Q: The target is a type II toxin-antitoxin system RelE/ParE family toxin from Bacillota.

Target sequence: MFEIIYSKKAVKFLKKQDKPTQKRIVTAISKLPLEGDIKKLQGVEGYRLRVGNFRVLFDVNGVIIDIIDIGNRGQIYKGV

Starting minibinder: ETAFRRLIRRFRENPPSPSERRAFSRFLIRLAQSGVDADGLSAAELRRRAAEISPEFARYVDELLRQ

Structure prediction before any mutation:
């Protein structure tokens, strides 16, 4: 229904995770934009999806979902 | 085909203006945050929720669903 595009930064983060973690994060992303613990970011463009201790920064462009970054909650603050 | 799936199909078939694309994006996020099952919404309910974004977007959604 929606198209999901991953940034190089997001792919790099995922490749560092074990298989169960990769699957959990990818599964949660596959449900965007209609499902998930989503908040609008303040001061910048985009949204944040929470997956356990991970955060996914993304934007919605019509039916396209751009995955901008993925990280632990502490790391995401550093990258914003 | 549900009204929501028809709306998505028509959106893909009819290139949106930049403002329509932005409004559609906000509409999808608002639906997600409301917790409703989008596939369960009637065309009338989709139009009413589109009006929460703007009157212009409600007319756009109405036109897409009329086709």
């Amino acid at each position: 229904m929606f198209e999901i595009i991953y940034s190089k930064k997001a792919v790099k983060f995922l490749k560092k995770q074990d298989k169960p973690t990769q699957k959990r994060i990818v599964t949660a992303i596959s449900k965007l934009p209609l499902e998930g613990d989503i908040k609008k970011l303040q001061g910048v463009e985009g949204y944040r999806l929470r997956v356990g201790n991970f955060r996914v920064l993304f934007d919605v462009n019509g039916v396209i979902i751009d995955i901008i970054d993925i990280g632990n909650r502490g790391q995401i603050y550093k990258g914003v | 085909e549900t009204a929501f799936r028809r709306l998505i199909r028509r959106f893909r078939e009819n290139p949106p203006s930049p403002s329509e694309r932005r409004a559609f994006s906000r509409f999808l996020i608002r639906l997600a945050q409301s917790g409703v099952d989008a596939d369960g919404l009637s065309a009338a309910e989709l139009r009413r929720r589109a009006a929460e974004i703007s009157p212009e977007f409600a007319r756009y959604v109405d036109e897409l669903l009329r086709q």

A: All structures and binding outcomes here are computed predictions, not measurements.

Q: What does the swap R21A do to the binder?

A: Arg21 is in helix 2, with unknown contacts because the starting design cannot be placed reliably on the target. The variant ranks worse. Its placement is uncertain too, so contacts offer no explanation, and the start remains the parent, the design each new swap is made on.

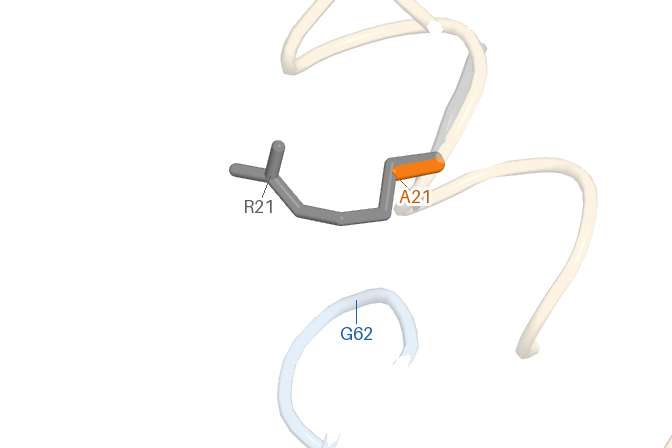
R21A near target Gly62, with the old binder laid onto the new pose, the old side chain gray, the new one orange and the target blue. Only one of the repeated predictions is pictured each time, with dashes for its possible hydrogen bonds; only those that persist from model to model count as bonds in the text.

Q: What about R21S together with A32F?

A: Both sit in helix 2, and neither old residue has known partners. This is a poorer predicted binder than the parent and is dropped. It finds no dependable pose, and the effects of the two swaps cannot be separated.

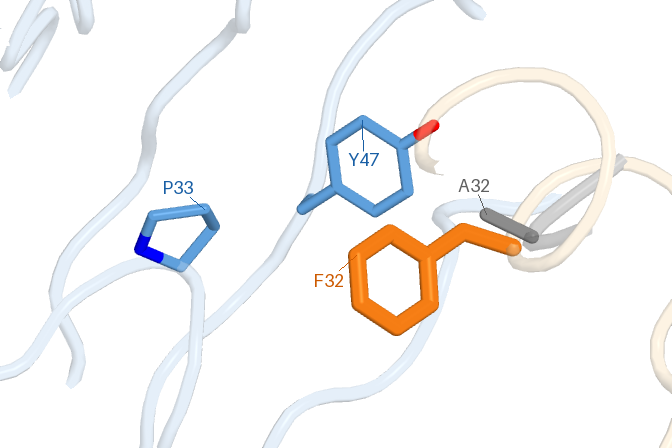
A32F near target Pro33 and Tyr47, with the old binder laid onto the new pose.

Q: And I29R?

A: Ile29 is another helix 2 residue with no assignable contacts. Trading its hydrocarbon side chain for a charged one ranks worse, so the parent stays. The docking remains too uncertain to show why.

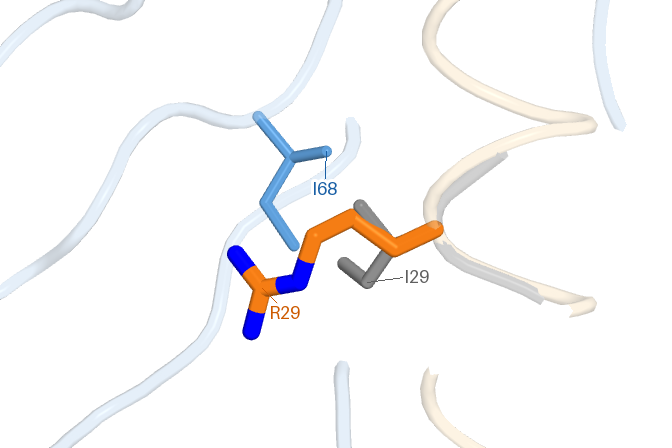
I29R near target Ile68, with the old binder superposed on the new pose.

Q: How do I8V and L28V fare together?

A: They shorten two hydrophobic side chains, Ile8 in helix 1 and Leu28 in helix 2, neither with established contacts. The result is a better predicted binder and becomes the parent.

A credible pose now appears, with Val8 against target Met1 and Val28 against target Phe2 and Pro33. The smaller side chains may let both helices settle onto these nonpolar loop residues, though neither swap can be credited alone.

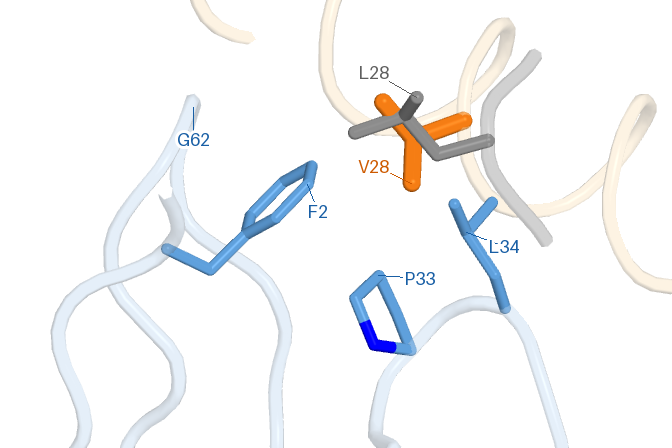
L28V with target Phe2, Pro33, Leu34 and Gly62.

Q: What happens with R12A and S25G?

A: Arg12, in helix 1, hydrogen-bonds to the backbone of target Met1 and rests on target Val63. Ser25, in helix 2, hydrogen-bonds to the target backbone at Val60 and Gly62 and lies against Val60. The variant ranks about the same, and the parent is kept.

Ala12 still meets target Val63, while Gly25 only grazes target Tyr47 and Val60. Meanwhile, binder Ile29 gains packing with target Ile38 and Phe58, and binder Gln33 hydrogen-bonds to the Ile38 backbone. These gains may offset the lost hydrogen bonds.

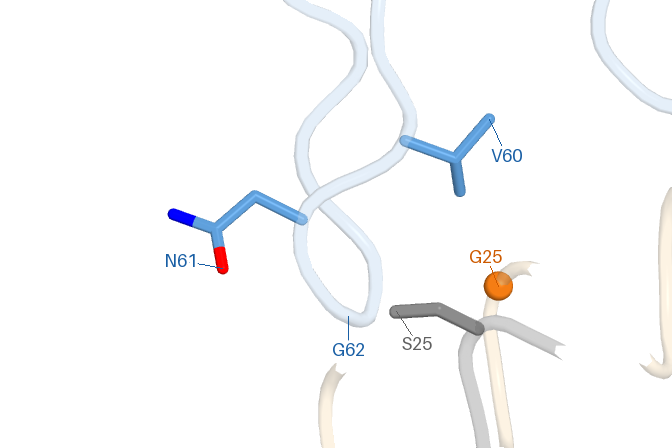
S25G with target Val60, Asn61 and Gly62.

Q: What about F11W with R12L?

A: Phe11, in helix 1, lies against target Gly62 and Val63, and Arg12 has its backbone bond to target Met1 and its contact with Val63. The pair ranks far worse and is discarded.

The binder no longer docks convincingly. Tryptophan may be too bulky for this target loop, and leucine cannot make arginine's side-chain hydrogen bonds, but either swap could be responsible.

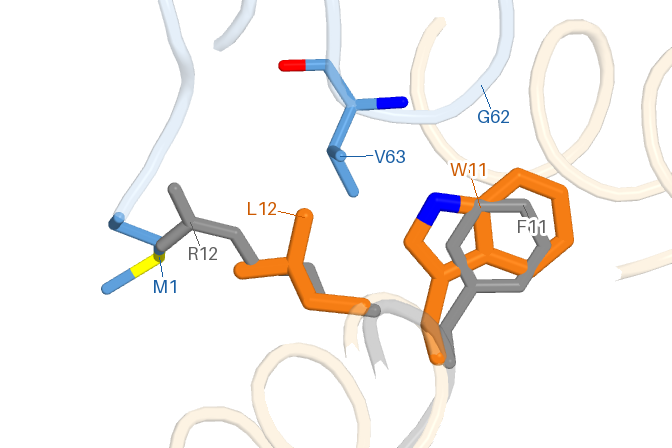
F11W and R12L near target Met1, Gly62 and Val63, with the variant laid onto the parent's pose.

Q: How does a round with R21F and A38M go?

A: Arg21 leans on target Asn61, and Ala38, in a binder loop, just brushes target Leu34. This is a far poorer predicted binder, so neither swap is kept.

No trustworthy pose remains. Every replacement of Arg21 so far has come with a drop, which suggests that its long, polar side chain is useful, although A38M may contribute here.

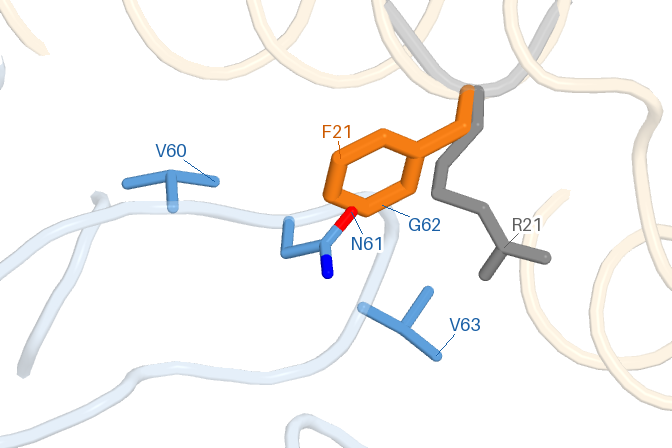
R21F near target Val60, Asn61, Gly62 and Val63, with the variant laid onto the parent's pose.

Q: And V28H on its own?

A: Val28 nestles against target Phe2 and Pro33. With histidine the design ranks far worse, and valine stays.

The binder's placement becomes unreliable. A larger, polar ring probably fits badly on this nonpolar patch, consistent with the earlier gain when Leu28 was shortened alongside Ile8.

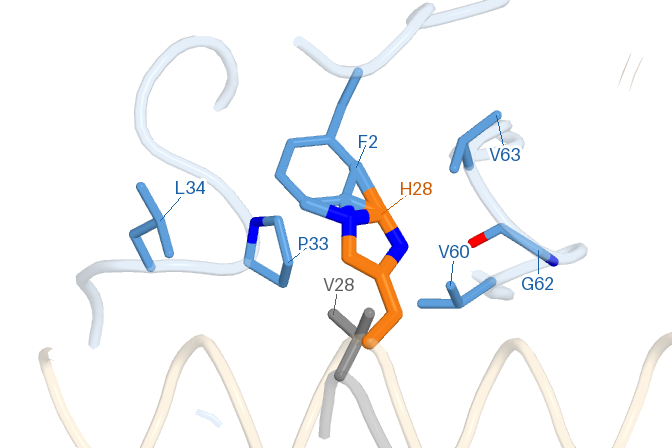
V28H with target Phe2, Pro33, Leu34, Val60, Gly62 and Val63.

Q: What if S25G is paired with A38P?

A: Ser25 has its hydrogen bonds to the backbone of target Val60 and Gly62, and Ala38 skims target Leu34. The combination ranks better, and both swaps carry forward.

Gly25 touches Val60 and Gly62 only lightly, as Pro38 does Leu34. The gains lie elsewhere: binder Arg21 forms a backbone-to-backbone hydrogen bond with target Gly62, Ile29 meets target Phe58, and Gln33 bonds to the backbone of target Ile38. The latter two also appeared in the earlier S25G round, so removing the serine side chain may let helix 2 reseat. Proline may stiffen its loop, but neither swap is tested alone.

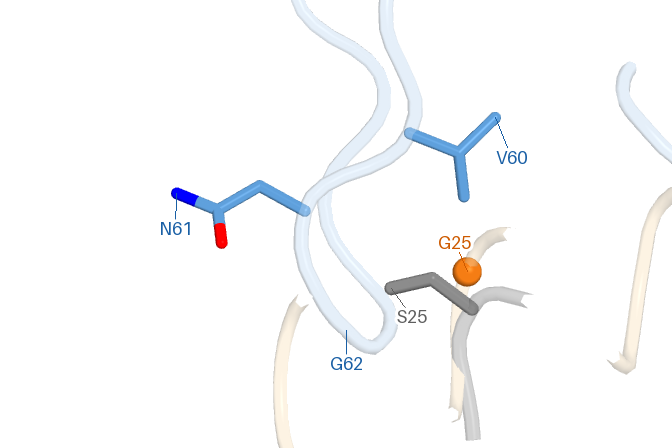
S25G beside target Val60, Asn61 and Gly62.

Q: What does F4Y do?

A: Phe4, in helix 1, sits against target Met1. Adding a hydroxyl makes a far poorer predicted binder, and the parent stands.

The model loses its well-defined docking. One possibility is that the hydroxyl lands in nonpolar surroundings with no hydrogen-bond partner.

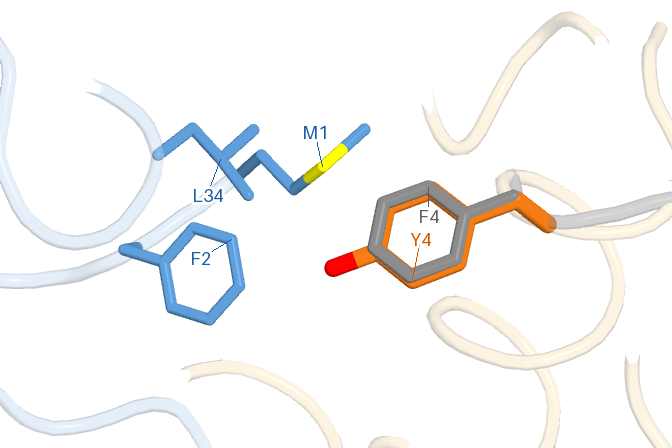
F4Y near target Met1, Phe2 and Leu34, with the variant superposed on the parent's pose.

Q: How about I29M?

A: Ile29 contacts Tyr47, Phe58 and Val60 on the target's strands. Methionine ranks better and joins the parent.

Met29 keeps those partners and also reaches target Ile38. Its longer, unbranched side chain probably follows this hydrophobic surface more closely than isoleucine can.

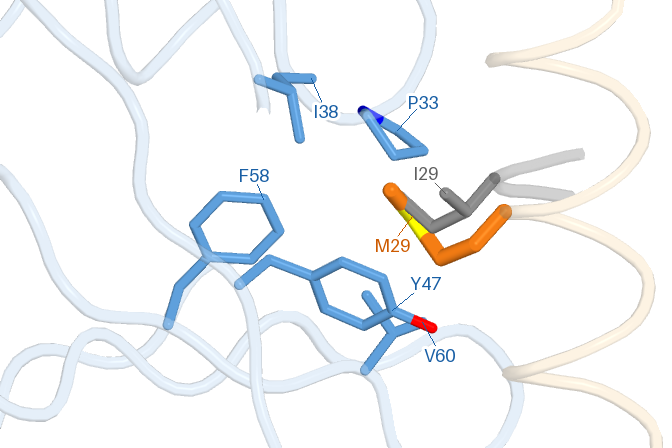
I29M with target Pro33, Ile38, Tyr47, Phe58 and Val60.

Q: And Q33L, one turn along helix 2?

A: In this parent, Gln33 rests against target Ile38. The leucine version is a better predicted binder and takes over as parent.

Leu33 covers both target Ile38 and Tyr47, and binder Pro38 now sits firmly against target Leu34. Replacing a polar amide with hydrocarbon likely extends the hydrophobic contact around Met29.

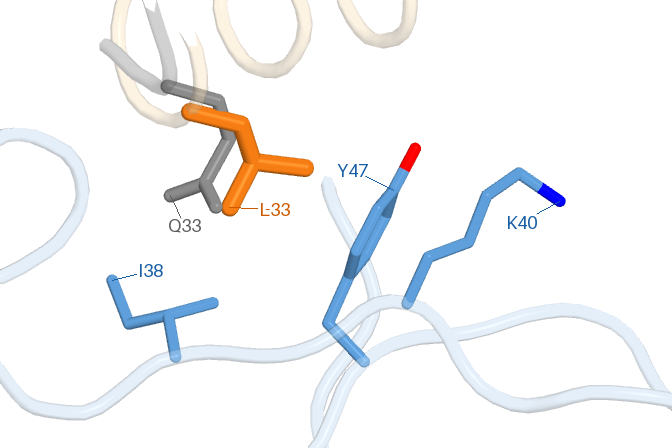
Q33L with target Ile38, Lys40 and Tyr47.

Q: What comes of F4I with V8L?

A: Phe4 now only grazes target Met1 and Phe2, while Val8 presses on Met1. The variant ranks far worse and is set aside.

Ile4 has no lasting target contact, and Leu8 reaches both Met1 and Phe2. These contacts do not explain so large a drop. Since F4Y also fared badly, Phe4 may support the binder's own packing, though the larger Leu8 could be at fault.

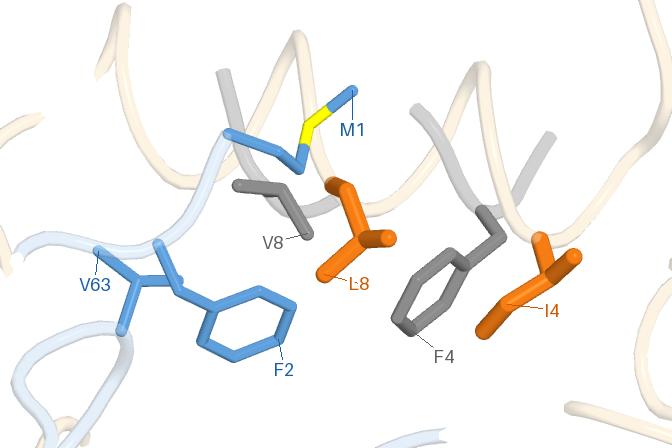
F4I and V8L with target Met1, Phe2 and Val63.

Q: What about A32R with L33Q?

A: Ala32 lies on target Leu34, and Leu33 on target Ile38 and Tyr47. Together the swaps give a far poorer predicted binder, leaving the parent unchanged.

Arg32 keeps the Leu34 contact and adds hydrogen bonds to the target backbone at Leu34 and Gly36, but Gln33 scarcely reaches Tyr47. Undoing the favorable Q33L probably explains part of the loss. Arginine's own effect is unclear, but its new hydrogen bonds do not rescue the design.

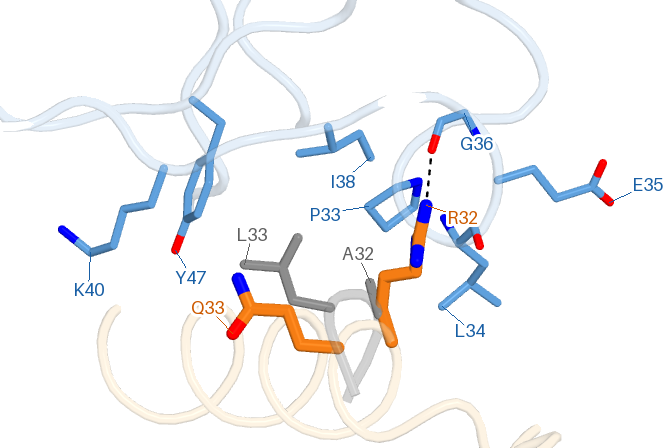
A32R and L33Q with target Pro33, Leu34, Glu35, Gly36, Ile38, Lys40 and Tyr47.

Q: And M29S?

A: Met29 now spans target Pro33, Ile38, Tyr47, Phe58 and Val60. Serine ranks far worse, so methionine is retained.

The variant has no reliable pose. A short, polar side chain presumably leaves the middle of this hydrophobic patch unfilled.

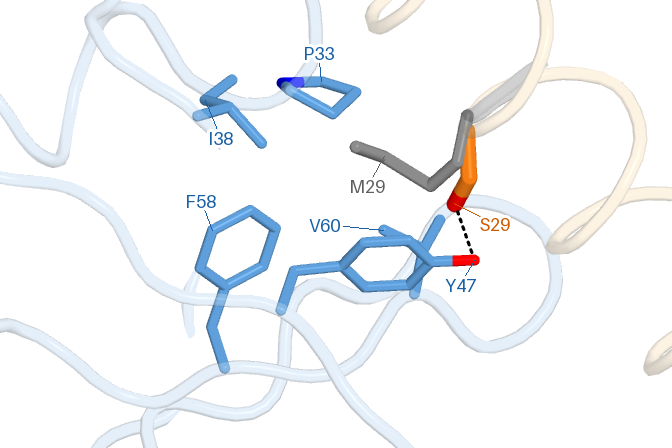
M29S with target Pro33, Ile38, Tyr47, Phe58 and Val60.

Q: What do E1M and P16S do?

A: Glu1 and Pro16 lie in binder loop regions, and neither consistently touches the target. The pair ranks better and becomes the parent.

The new residues make no steady contact either, although binder Arg21 gains packing against target Gly62. The effect may be indirect, perhaps through a shift in the loop between helices 1 and 2, but the contacts do not settle the cause or which swap matters.

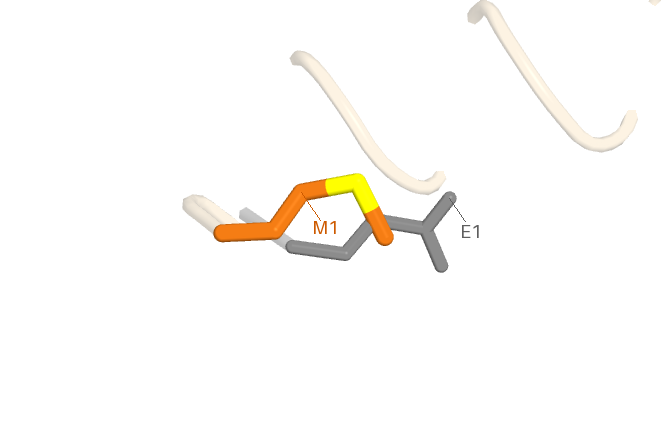
E1M on the binder, with no target residue close enough to be drawn.

Q: Which design comes out on top overall?

A: This last parent, which carries E1M, I8V, P16S, S25G, L28V, I29M, Q33L and A38P. It is a far better predicted binder than the start, and its interface is modelled with confidence.

Its sequence: MTAFRRLVRRFRENPSSPSERRAFGRFVMRLALSGVDPDGLSAAELRRRAAEISPEFARYVDELLRQ

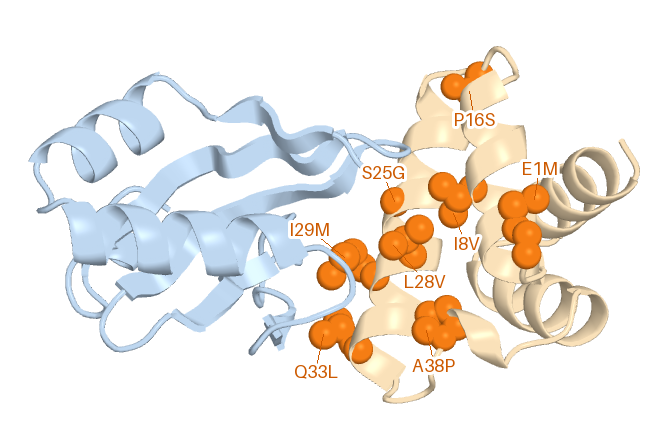
The whole final complex, with the target pale blue, the binder pale orange and the side chains that differ from the start as orange spheres.

Q: So what does this target want from a binder?

A: The predictions favor closely fitted hydrophobic side chains along binder helix 2. Position 29 suits a long, flexible methionine spread across target Pro33, Ile38, Tyr47, Phe58 and Val60. Leucine at 33 extends that cover over Ile38 and Tyr47, and a compact valine at 28 fits target Phe2 and Pro33. Binder Ala32 and Pro38 meet target Leu34, and glycine at 25 is favored in combination with Pro38.

Around this center, binder Arg5 and Val8 rest on target Met1, and Arg12 hydrogen-bonds to its backbone. Binder Phe11 and Phe24 lay aromatic rings against target Gly62 and Val63, while Arg21 lies along target Asn61 and Gly62 and bonds to the latter through its backbone. Arg5 and Phe24 are never varied, so their importance rests on the model's contacts alone.

The predictions disfavor the polar or charged replacements tried at 28 and 29, glutamine in place of Leu33, and the loss of Phe4 or Arg21. Extra bulk at 8, 11 or 32 is also suspect, though seen only in paired swaps. Overall, they favor filling the target's nonpolar surface with side chains of suitable size over adding hydrogen bonds at the expense of that packing.